The target was a BPSL0067 family protein from Neptunomonas phycophila: MSDGHFVYTKVKSLEGKPKVFGGQCAGLVQWYTKVGKADTWREGIQVRGNASEIVSGTAVATFENGVYPNRSHGNHAALYISQDSQGIWVMDQWTSKPSISKRKMLFRGKNSDGSFVDPSNNGDALSVIIHE

The starting binder was an antibody Fv: VH: EVQLQESGPSLVKPSQTLSLTCSVTGDSITNHEWSWIRKFPGNKLEYMGYIEFHGDTDYHPSLKSRISITRDTSKNQYYLQLNSVTTEDTATYYCASLPQGVWGAGTTVTVSS VL: DIVLTQSPATLSVTPGDSVSLSCRASQSIIRDLHWYQQKSHESPRLLIKYAKTLISGIPSRFSGSGSGTDFTLSINSVETEDFGMYFCQQSNDDIDTFGGGTKLEIK

Co-folded model of the target and the binder:
């Protein structure tokens, strides 16, 4: 029972497959889950430290003030796989990436102003996508 | 409510192709992933493979050379084909959507000359 | 190929007993482990998903625990309708596997 989470259970089968839905990061989660358009996304629970509440294949993204930013860089969306003390494994794509593949987004913390360091490459910046 | 019903022959001769149909009611088959699972004599369950939301498939490694799962979205049905069957393919065959926890009633297929 | 090993193979109990069924994975499946009940001549019935999440309509005497490689299905105070086969299933790999089952039978 997903508590409003959006899940693609076959997430590991995506390794090495051609990019989908225009090849941008948001397109992956929009293609493989019912997450819908990015302007409907709201910030759910933070991924780091909440592995017991988040199953493999859950759509996750970076958020600013509870919403997915409407800009061309500094944001990210992906399918969650797992986490450890160093970072979060995700399945993702982006325009210049050759194919869909997994990667580990290391925990990189926050800048002095409270914003996340390099959010698109920072596991600390990931929260579950919900609608509310 | 989503319901699944298997249909097809109950007896198939060795070397022939086993063909089964799963008819789905209560939702569109394009909204979920769907699988075929079989239960052998002796109660061993085997996940044979799946077809997911967009029609992509994958199969158990031991079956890849002789299995095909397809769908017809206009009929809301998906299909199993298993080529070159032997008596070791005798089993009860289920269609299912495991994430939804829904299963068909199962259909027993005997492979015998 | 992820192997799930269930133990014991058979568990004989009296109604009212509390029992635990084990499922052990050959590699970490995190918590992508699900439990099914199957009675004679019936389809499998999902009881627990993702190790611990009880399915709506399943009695609260069923519970699940574990993560990584070791998982347990617990039945608190077995009732006569609980006798049958119990299977674990993993979804950590996209091609799922099932355990060999535990038969819960009346002593």
């Amino acid at each position: 029972m997903s508590d409003g989470h959006f899940v693609y259970t076959k997430v590991k089968s995506l390794e090495g497959k051609p990019k989908v839905f225009g090849g941008q990061c948001a397109g992956l989660v929009q293609w493989y889950t019912k997450v819908g358009k990015a302007d409907t996304w709201r910030e759910g629970i933070q991924v780091r430290g909440n592995a017991s509440e988040i199953v493999s294949g859950t759509a996750v993204a970076t958020f600013e003030n509870g919403v997915y930013p409407n800009r061309s860089h500094g944001n990210h969306a992906a399918l969650y796989i797992s986490q450890d003390s160093q970072g979060i494994w995700v399945m993702d794509q982006w325009t210049s990436k050759p194919s869909i593949s997994k990667r580990k987004m290391l925990f990189r913390g926050k800048n002095s102003d409270g914003s996340f360091v390099d959010p698109s490459n920072n596991g600390d910046a990931l929260s579950v996508i919900i609608h509310e | 409510e989503v319901q699944l019903q298997e249909s097809g022959p109950s007896l198939v001769k060795p070397s022939q192709t086993l063909s089964l149909t799963c008819s789905v009611t209560g939702d569109s088959i394009t909204n979920h992933e769907w699988s075929w699972i079989r239960k052998f004599p002796g109660n061993k369950l085997e996940y044979m493979g799946y077809i997911e939301f967009h029609g992509d498939t994958d199969y158990h490694p031991s079956l890849k050379s002789r299995i095909s799962i397809t769908r017809d979205t206009s009929k809301n049905q998906y299909y199993l084909q298993l080529n070159s069957v032997t008596t070791e393919d005798t089993a009860t065959y289920y269609c299912a959507s495991l994430p939804q926890g829904v299963w068909g009633a199962g259909t027993t297929v005997t492979v015998s000359s | 190929d992820i192997v799930l090993t269930q133990s014991p193979a058979t568990l004989s109990v009296t109604p009212g007993d509390s029992v635990s069924l084990s499922c052990r994975a050959s590699q970490s499946i995190i918590r992508d482990l699900h439990w099914y009940q199957q009675k004679s001549h019936e389809s499998p019935r999902l009881l627990i998903k993702y190790a611990k999440t009880l399915i709506s309509g399943i009695p609260s005497r069923f519970s699940g625990s574990g993560s990584g490689t070791d998982f347990t299905l617990s039945i608190n105070s077995v009732e006569t309708e609980d006798f049958g086969m119990y299977f674990c299933q993993q979804s950590n790999d996209d091609i799922d596997t099932f355990g060999g089952g535990t038969k819960l039978e009346i002593k």

Binder residues carry the prefix VH or VL, and unprefixed residues belong to the target. Numbering is sequential along each chain. All structures and effects on binding were computed by a structure prediction model, not measured.

The site centred on Lys10, which formed salt bridges with VH Glu33 and VL Asp96, hydrogen-bonded to VH Tyr47 and lay against VH Tyr50. CDR-H2 covered an aromatic patch of Tyr8, Trp31 and Tyr32, while CDR-L3 met the helical residues Lys12 and Ser13. Other parts of VL reached Met1 and the target loop from Ala51 to Val55.

## Mutant 1: VH E52Q

This mutation neutralised VH Glu52, which only grazed Tyr8 and Tyr32. In the model, it appeared to leave the Fv worse at binding than the starting design. No reliable pose emerged, and the sparse original contacts did not explain the loss.

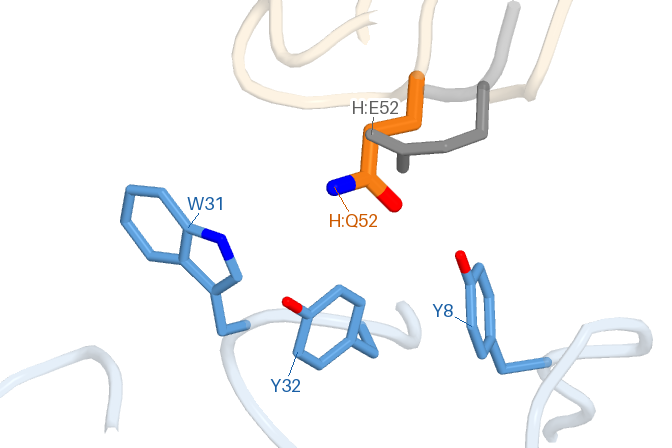
VH E52Q near Tyr8, Trp31 and Tyr32, with the old side chain gray, the new one orange and target residues blue. These views use one predicted model apiece and draw its polar contacts as dashes; the description keeps to bonds found in a majority of the models.

## Mutant 2: VH E33D/F53Y and VL T53V

VH Glu33 had bonded to Thr9 and Lys10, VH Phe53 had rested on Tyr8 and Tyr32, and VL Thr53 had brushed Met1. Replacing them left a far weaker predicted binder, with no dependable pose. The shorter acid may have fallen short of Lys10, although its effect was not isolated.

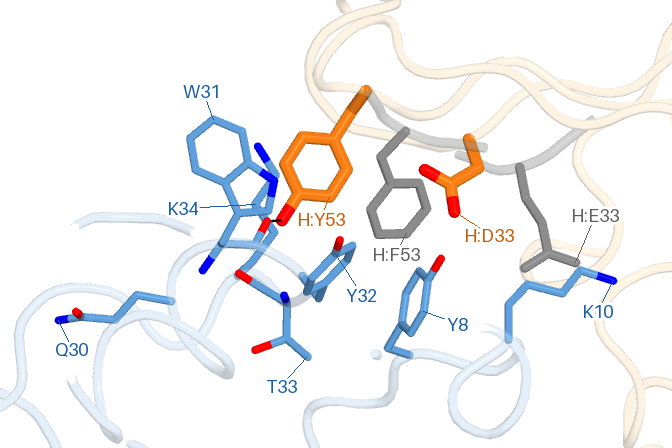
VH E33D/F53Y with target residues including Tyr8, Lys10 and Tyr32.

## Mutant 3: VH N31D/E52K and VL R31Q

VH Asn31 had hydrogen-bonded to Lys34, and VL Arg31 to the backbone of Ala51 and Ser52, while VH Glu52 bordered the aromatic patch. The prediction was a large regression from the starting design. The Fv could not be placed with confidence, leaving the cost of each charge change unknown.

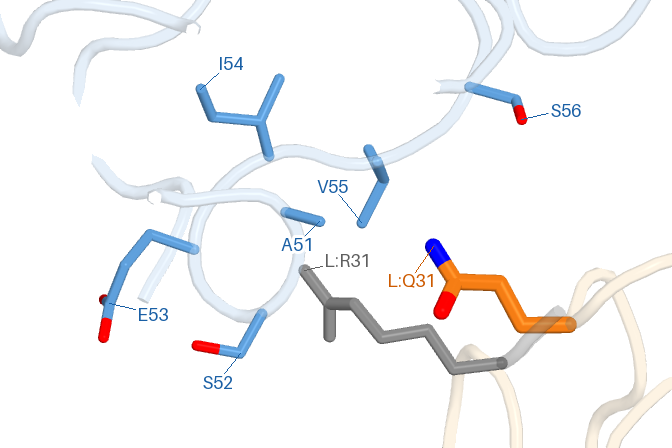
VL R31Q beside the target loop from Ala51 to Ser56.

## Mutant 4: VH E52D/F53L

Two side chains facing Tyr8 and Tyr32 were made smaller: VH Glu52, which scarcely reached them, and VH Phe53, which lay against both. The pair rendered the modelled Fv much stickier toward the target and was carried forward.

VH Asp52 now pressed against Tyr8 and hydrogen-bonded to it, while VH Leu53 kept both aromatic contacts. The smaller residues probably fitted the patch better, outweighing losses that included a salt bridge between VH Asp56 and Lys17.

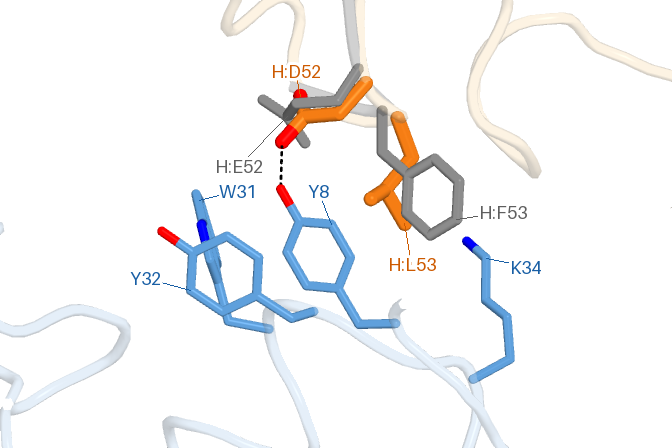
VH E52D/F53L with Tyr8, Trp31, Tyr32 and Lys34.

## Mutant 5: VL R31G

VL Arg31 had leaned on Ser52 and hydrogen-bonded to the backbone of Ala51, Ser52 and Ile54. In the model, glycine appeared to make binding worse than in mutant 4, the best design so far. It made no lasting contact, suggesting that this target loop needed a side chain against it.

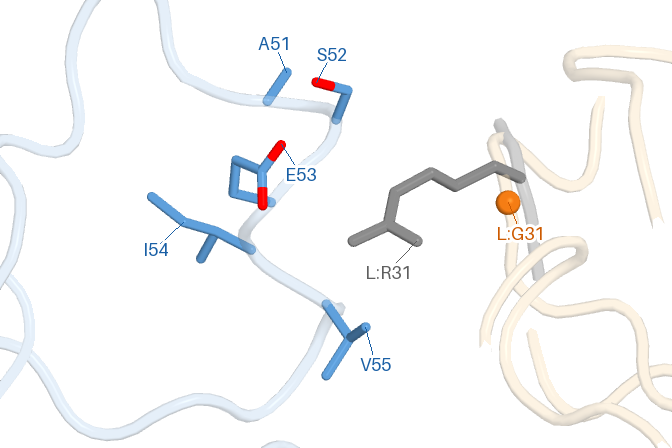
VL R31G beside target residues Ala51 to Val55.

## Mutant 6: VH Y50L and VL N92H

VH Tyr50 had flanked Lys10 and hydrogen-bonded to Ser13, while VL Asn92 held Lys12 through backbone and side chain. The mutations left a much weaker predicted binder. Its pose was uncertain, but either change could have disturbed the hydrogen bonding along the target helix.

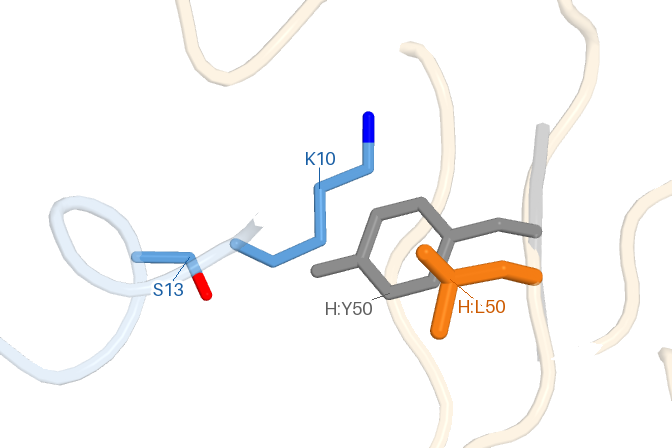
VH Y50L with Lys10 and Ser13.

## Mutant 7: VH H32D and VL I30L/R31I

VH His32 had no stable target contact, VL Ile30 skimmed Ser82, and VL Arg31 bonded to the loop around Ser52. Predicted binding showed essentially no change from the best design so far, which was retained.

VH Asp32 stayed out of contact, VL Leu30 touched the target only lightly, and VH Pro99 lost contact with Thr9. VL Ile31 gave up the hydrogen bonds but still covered Ser52, so nonpolar packing may have sufficed there.

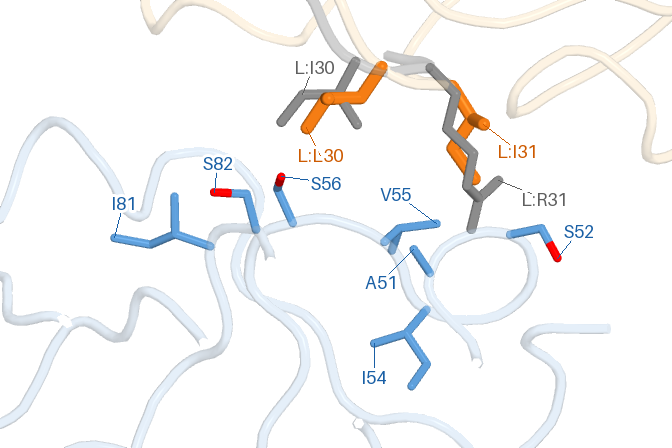
VL I30L/R31I with target residues including Ser52, Ser56, Ile81 and Ser82.

## Mutant 8: VH Y50D and VL K49S/Y50F

VH Tyr50 had contacted Lys10 and Ser13, VL Lys49 the Met1 backbone, and VL Tyr50 Val55. Their replacement rendered the modelled Fv far less sticky.

VH Asp50 gained a salt bridge to Lys10 and VL Phe50 stayed on Val55, but hydrogen bonds to Ser13, Met1, Lys12 and Ile54 disappeared. Another acid at an already paired lysine apparently could not repay those losses.

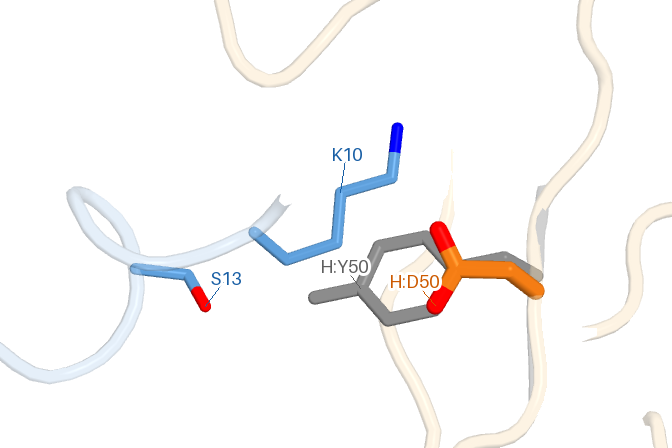
VH Y50D with Lys10 and Ser13.

## Mutant 9: VH D52G

VH Asp52 had sat against Tyr8 and hydrogen-bonded to it. In the model, removing its side chain appeared to leave the Fv far worse at binding.

Glycine made no steady contact, and VH Leu53 also came away from Tyr8, with further losses at Lys34 and Ser13. This single mutation suggested that the aspartate both held Tyr8 and positioned its neighbours.

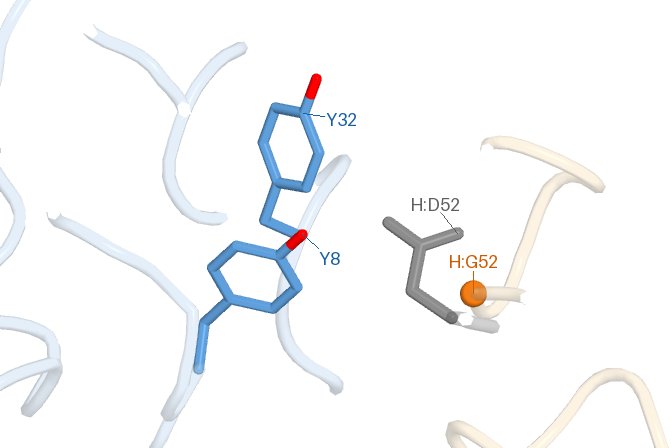
VH D52G with Tyr8 and Tyr32.

## Mutant 10: VH D56Y and VL K49Y/K52L

VH Asp56 had grazed Tyr32, VL Lys49 had bonded to the Met1 backbone, and VL Lys52 had no regular target partner. The mutations left a weaker predicted binder.

The new tyrosines lay against Lys17 and Met1 respectively, while VL Leu52 remained unengaged. Their packing seemingly did not replace the hydrogen bonds lost at Met1 and between VH Tyr50 and Ser13.

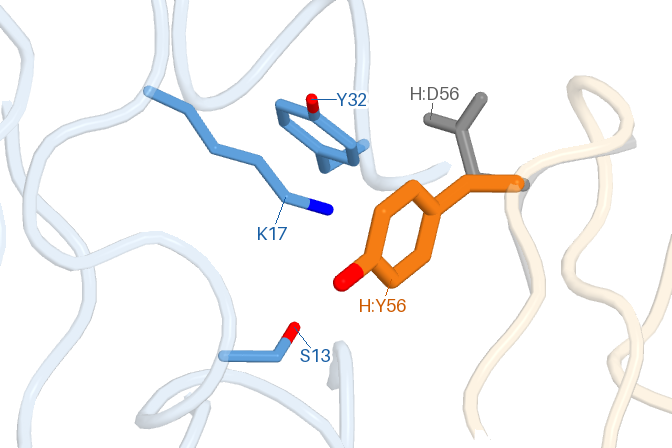
VH D56Y with Ser13, Lys17 and Tyr32.

## Mutant 11: VH L53R and VL R31L

VH Leu53 had covered Tyr8 and Tyr32, and VL Arg31 had gripped the loop around Ser52. The computed result was a large regression from the best design so far.

VH Arg53 bonded to the backbone of Trp31 and Thr33 but brought positive charge close to Lys34. VL Leu31 rested on Ser52, much as isoleucine had in mutant 7, so repulsion and lost aromatic packing at VH 53 were the likelier causes.

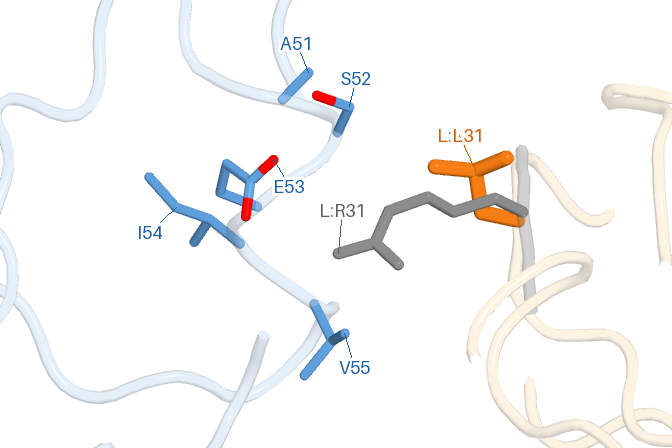
VL R31L beside target residues Ala51 to Val55.

## Mutant 12: VL D94T

VL Asp94 had touched Ser13 and bonded to Lys10 through its own backbone. Threonine rendered the modelled Fv stickier and joined VH E52D/F53L in the best design so far.

It kept both contacts and added a hydrogen bond to the Ser13 backbone, while VL Tyr50 gained contact with Met1. Unlike a carboxylate, a hydroxyl can donate to a backbone carbonyl, which plausibly explained the gain.

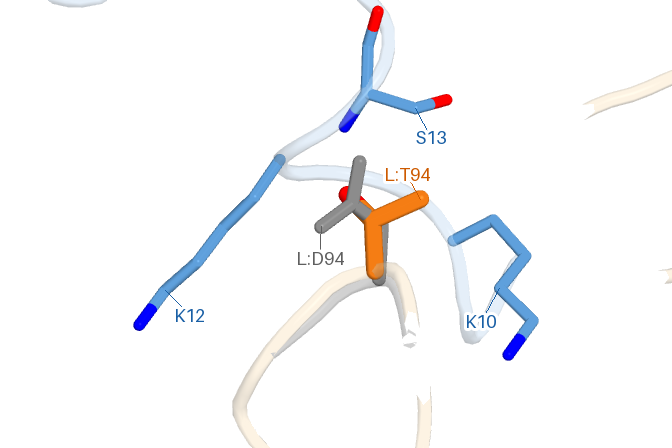
VL D94T with Lys10, Lys12 and Ser13.

## Mutant 13: VH N31S/D58F and VL D96E

VH Asn31 had held Lys34, VH Asp58 had no persistent target contact, and VL Asp96 had paired with Lys10. In the model, this mutant appeared to bind worse than mutant 12.

VH Ser31 hardly reached Lys34, and VH Phe58 found no partner. VL Glu96 kept its salt bridge, but VH Glu33 and VL Thr94 lost their bonds to Lys10, perhaps because the longer acid displaced the lysine.

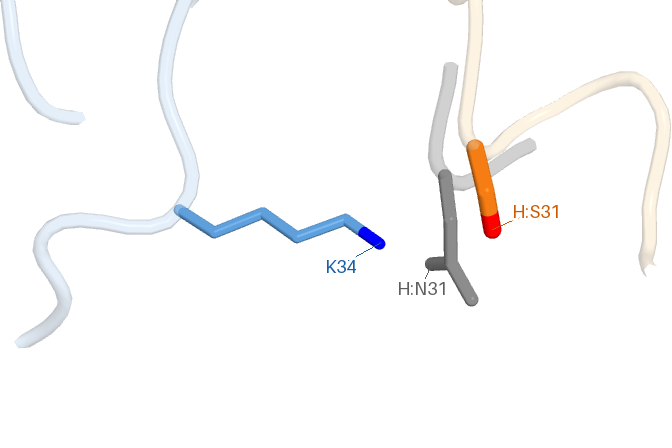
VH N31S with Lys34.

## Mutant 14: VH Y50L/P99I

VH Tyr50 had engaged Lys10 and Ser13, and VH Pro99 had rested on Thr9. The pair of mutations left a far weaker predicted binder.

VH Ile99 reached Val7 as well as Thr9, and VH Leu50 still touched Lys10. However, hydrogen bonds to Ser13 and Lys34 vanished, as did the VH Glu33 salt bridge. These polar losses probably outweighed the added packing.

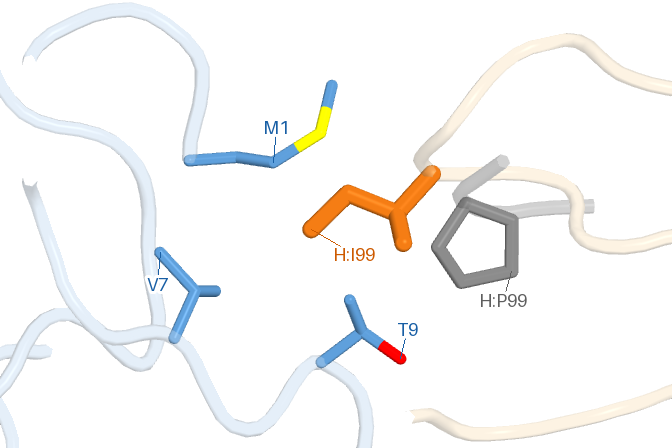
VH P99I with Met1, Val7 and Thr9.

## Mutant 15: VL Y50E

VL Tyr50 had spanned Met1 and Val55. With glutamate, predicted binding fell far below that of the best design so far.

VL Glu50 touched only Val55. Although VL Asp32 gained a hydrogen bond to Ser56, VH Glu33 lost its salt bridge to Lys10. The likely costs were that loss and a charge left without a polar partner beside a nonpolar residue.

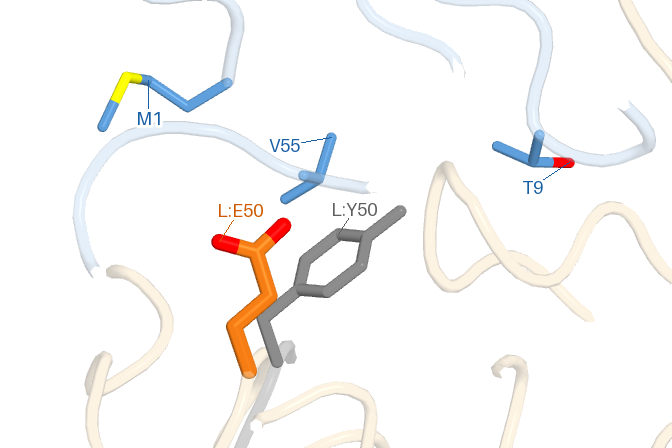
VL Y50E with Met1, Thr9 and Val55.

## Mutant 16: VH D58G and VL R31M/Y50E

VH Asp58 had made no steady target contact, VL Arg31 had bonded to the loop around Ser52, and VL Tyr50 had covered Met1 and Val55. Together, the mutations rendered the modelled Fv stickier than mutant 12 and were kept.

This time VL Glu50 hydrogen-bonded to the backbone and side chain of Ser2. VL Met31 lay on Ser52, VL Asp32 bonded to Ser56, and VL Lys49 formed a salt bridge with Asp3, although VH Pro99 left Thr9. VH Gly58 stayed out of contact. One or both accompanying mutations may have let the Fv settle so that the glutamate found a partner.

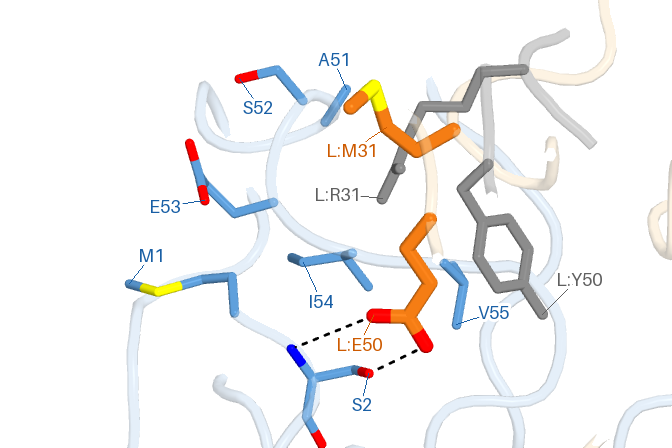
VL R31M/Y50E with Met1, Ser2 and the target loop from Ala51 to Val55.

## The best design and the target's preferences

Mutant 16 was best overall, carrying VH E52D/F53L/D58G and VL R31M/Y50E/D94T. It was predicted to bind far better than the starting design, through a confidently modelled interface.

Its sequence was: VH: EVQLQESGPSLVKPSQTLSLTCSVTGDSITNHEWSWIRKFPGNKLEYMGYIDLHGDTGYHPSLKSRISITRDTSKNQYYLQLNSVTTEDTATYYCASLPQGVWGAGTTVTVSS VL: DIVLTQSPATLSVTPGDSVSLSCRASQSIIMDLHWYQQKSHESPRLLIKEAKTLISGIPSRFSGSGSGTDFTLSINSVETEDFGMYFCQQSNDTIDTFGGGTKLEIK

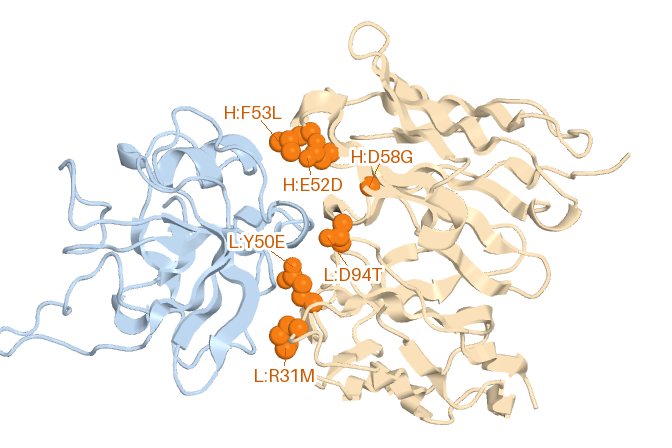
The final complex, with the target pale blue, the binder pale orange and side chains that differ from the start as orange spheres.

Around Lys10, the predictions favored keeping the two acids, VH Glu33 and VL Asp96, and the two tyrosines, VH Tyr47 and VH Tyr50. At the aromatic patch, they favored a short hydrogen-bonding acid at VH 52 paired with leucine at VH 53, alongside VH His54 on Trp31 and VH Asn31 on Lys34. The helix was served by an amide at VL 92 and a hydroxyl at VL 94. The loop around Ser52 preferred a substantial side chain at VL 31, not necessarily charged, and VL Glu50 was favored only in the combination where it reached Ser2.

The predictions argued against glycine at VH 52 or VL 31, glutamine at VH 52, and VL Y50E alone. Positive charge near Lys34 and changes to the acids or VH Tyr50 around Lys10 also fared poorly, although these were tested only in combinations.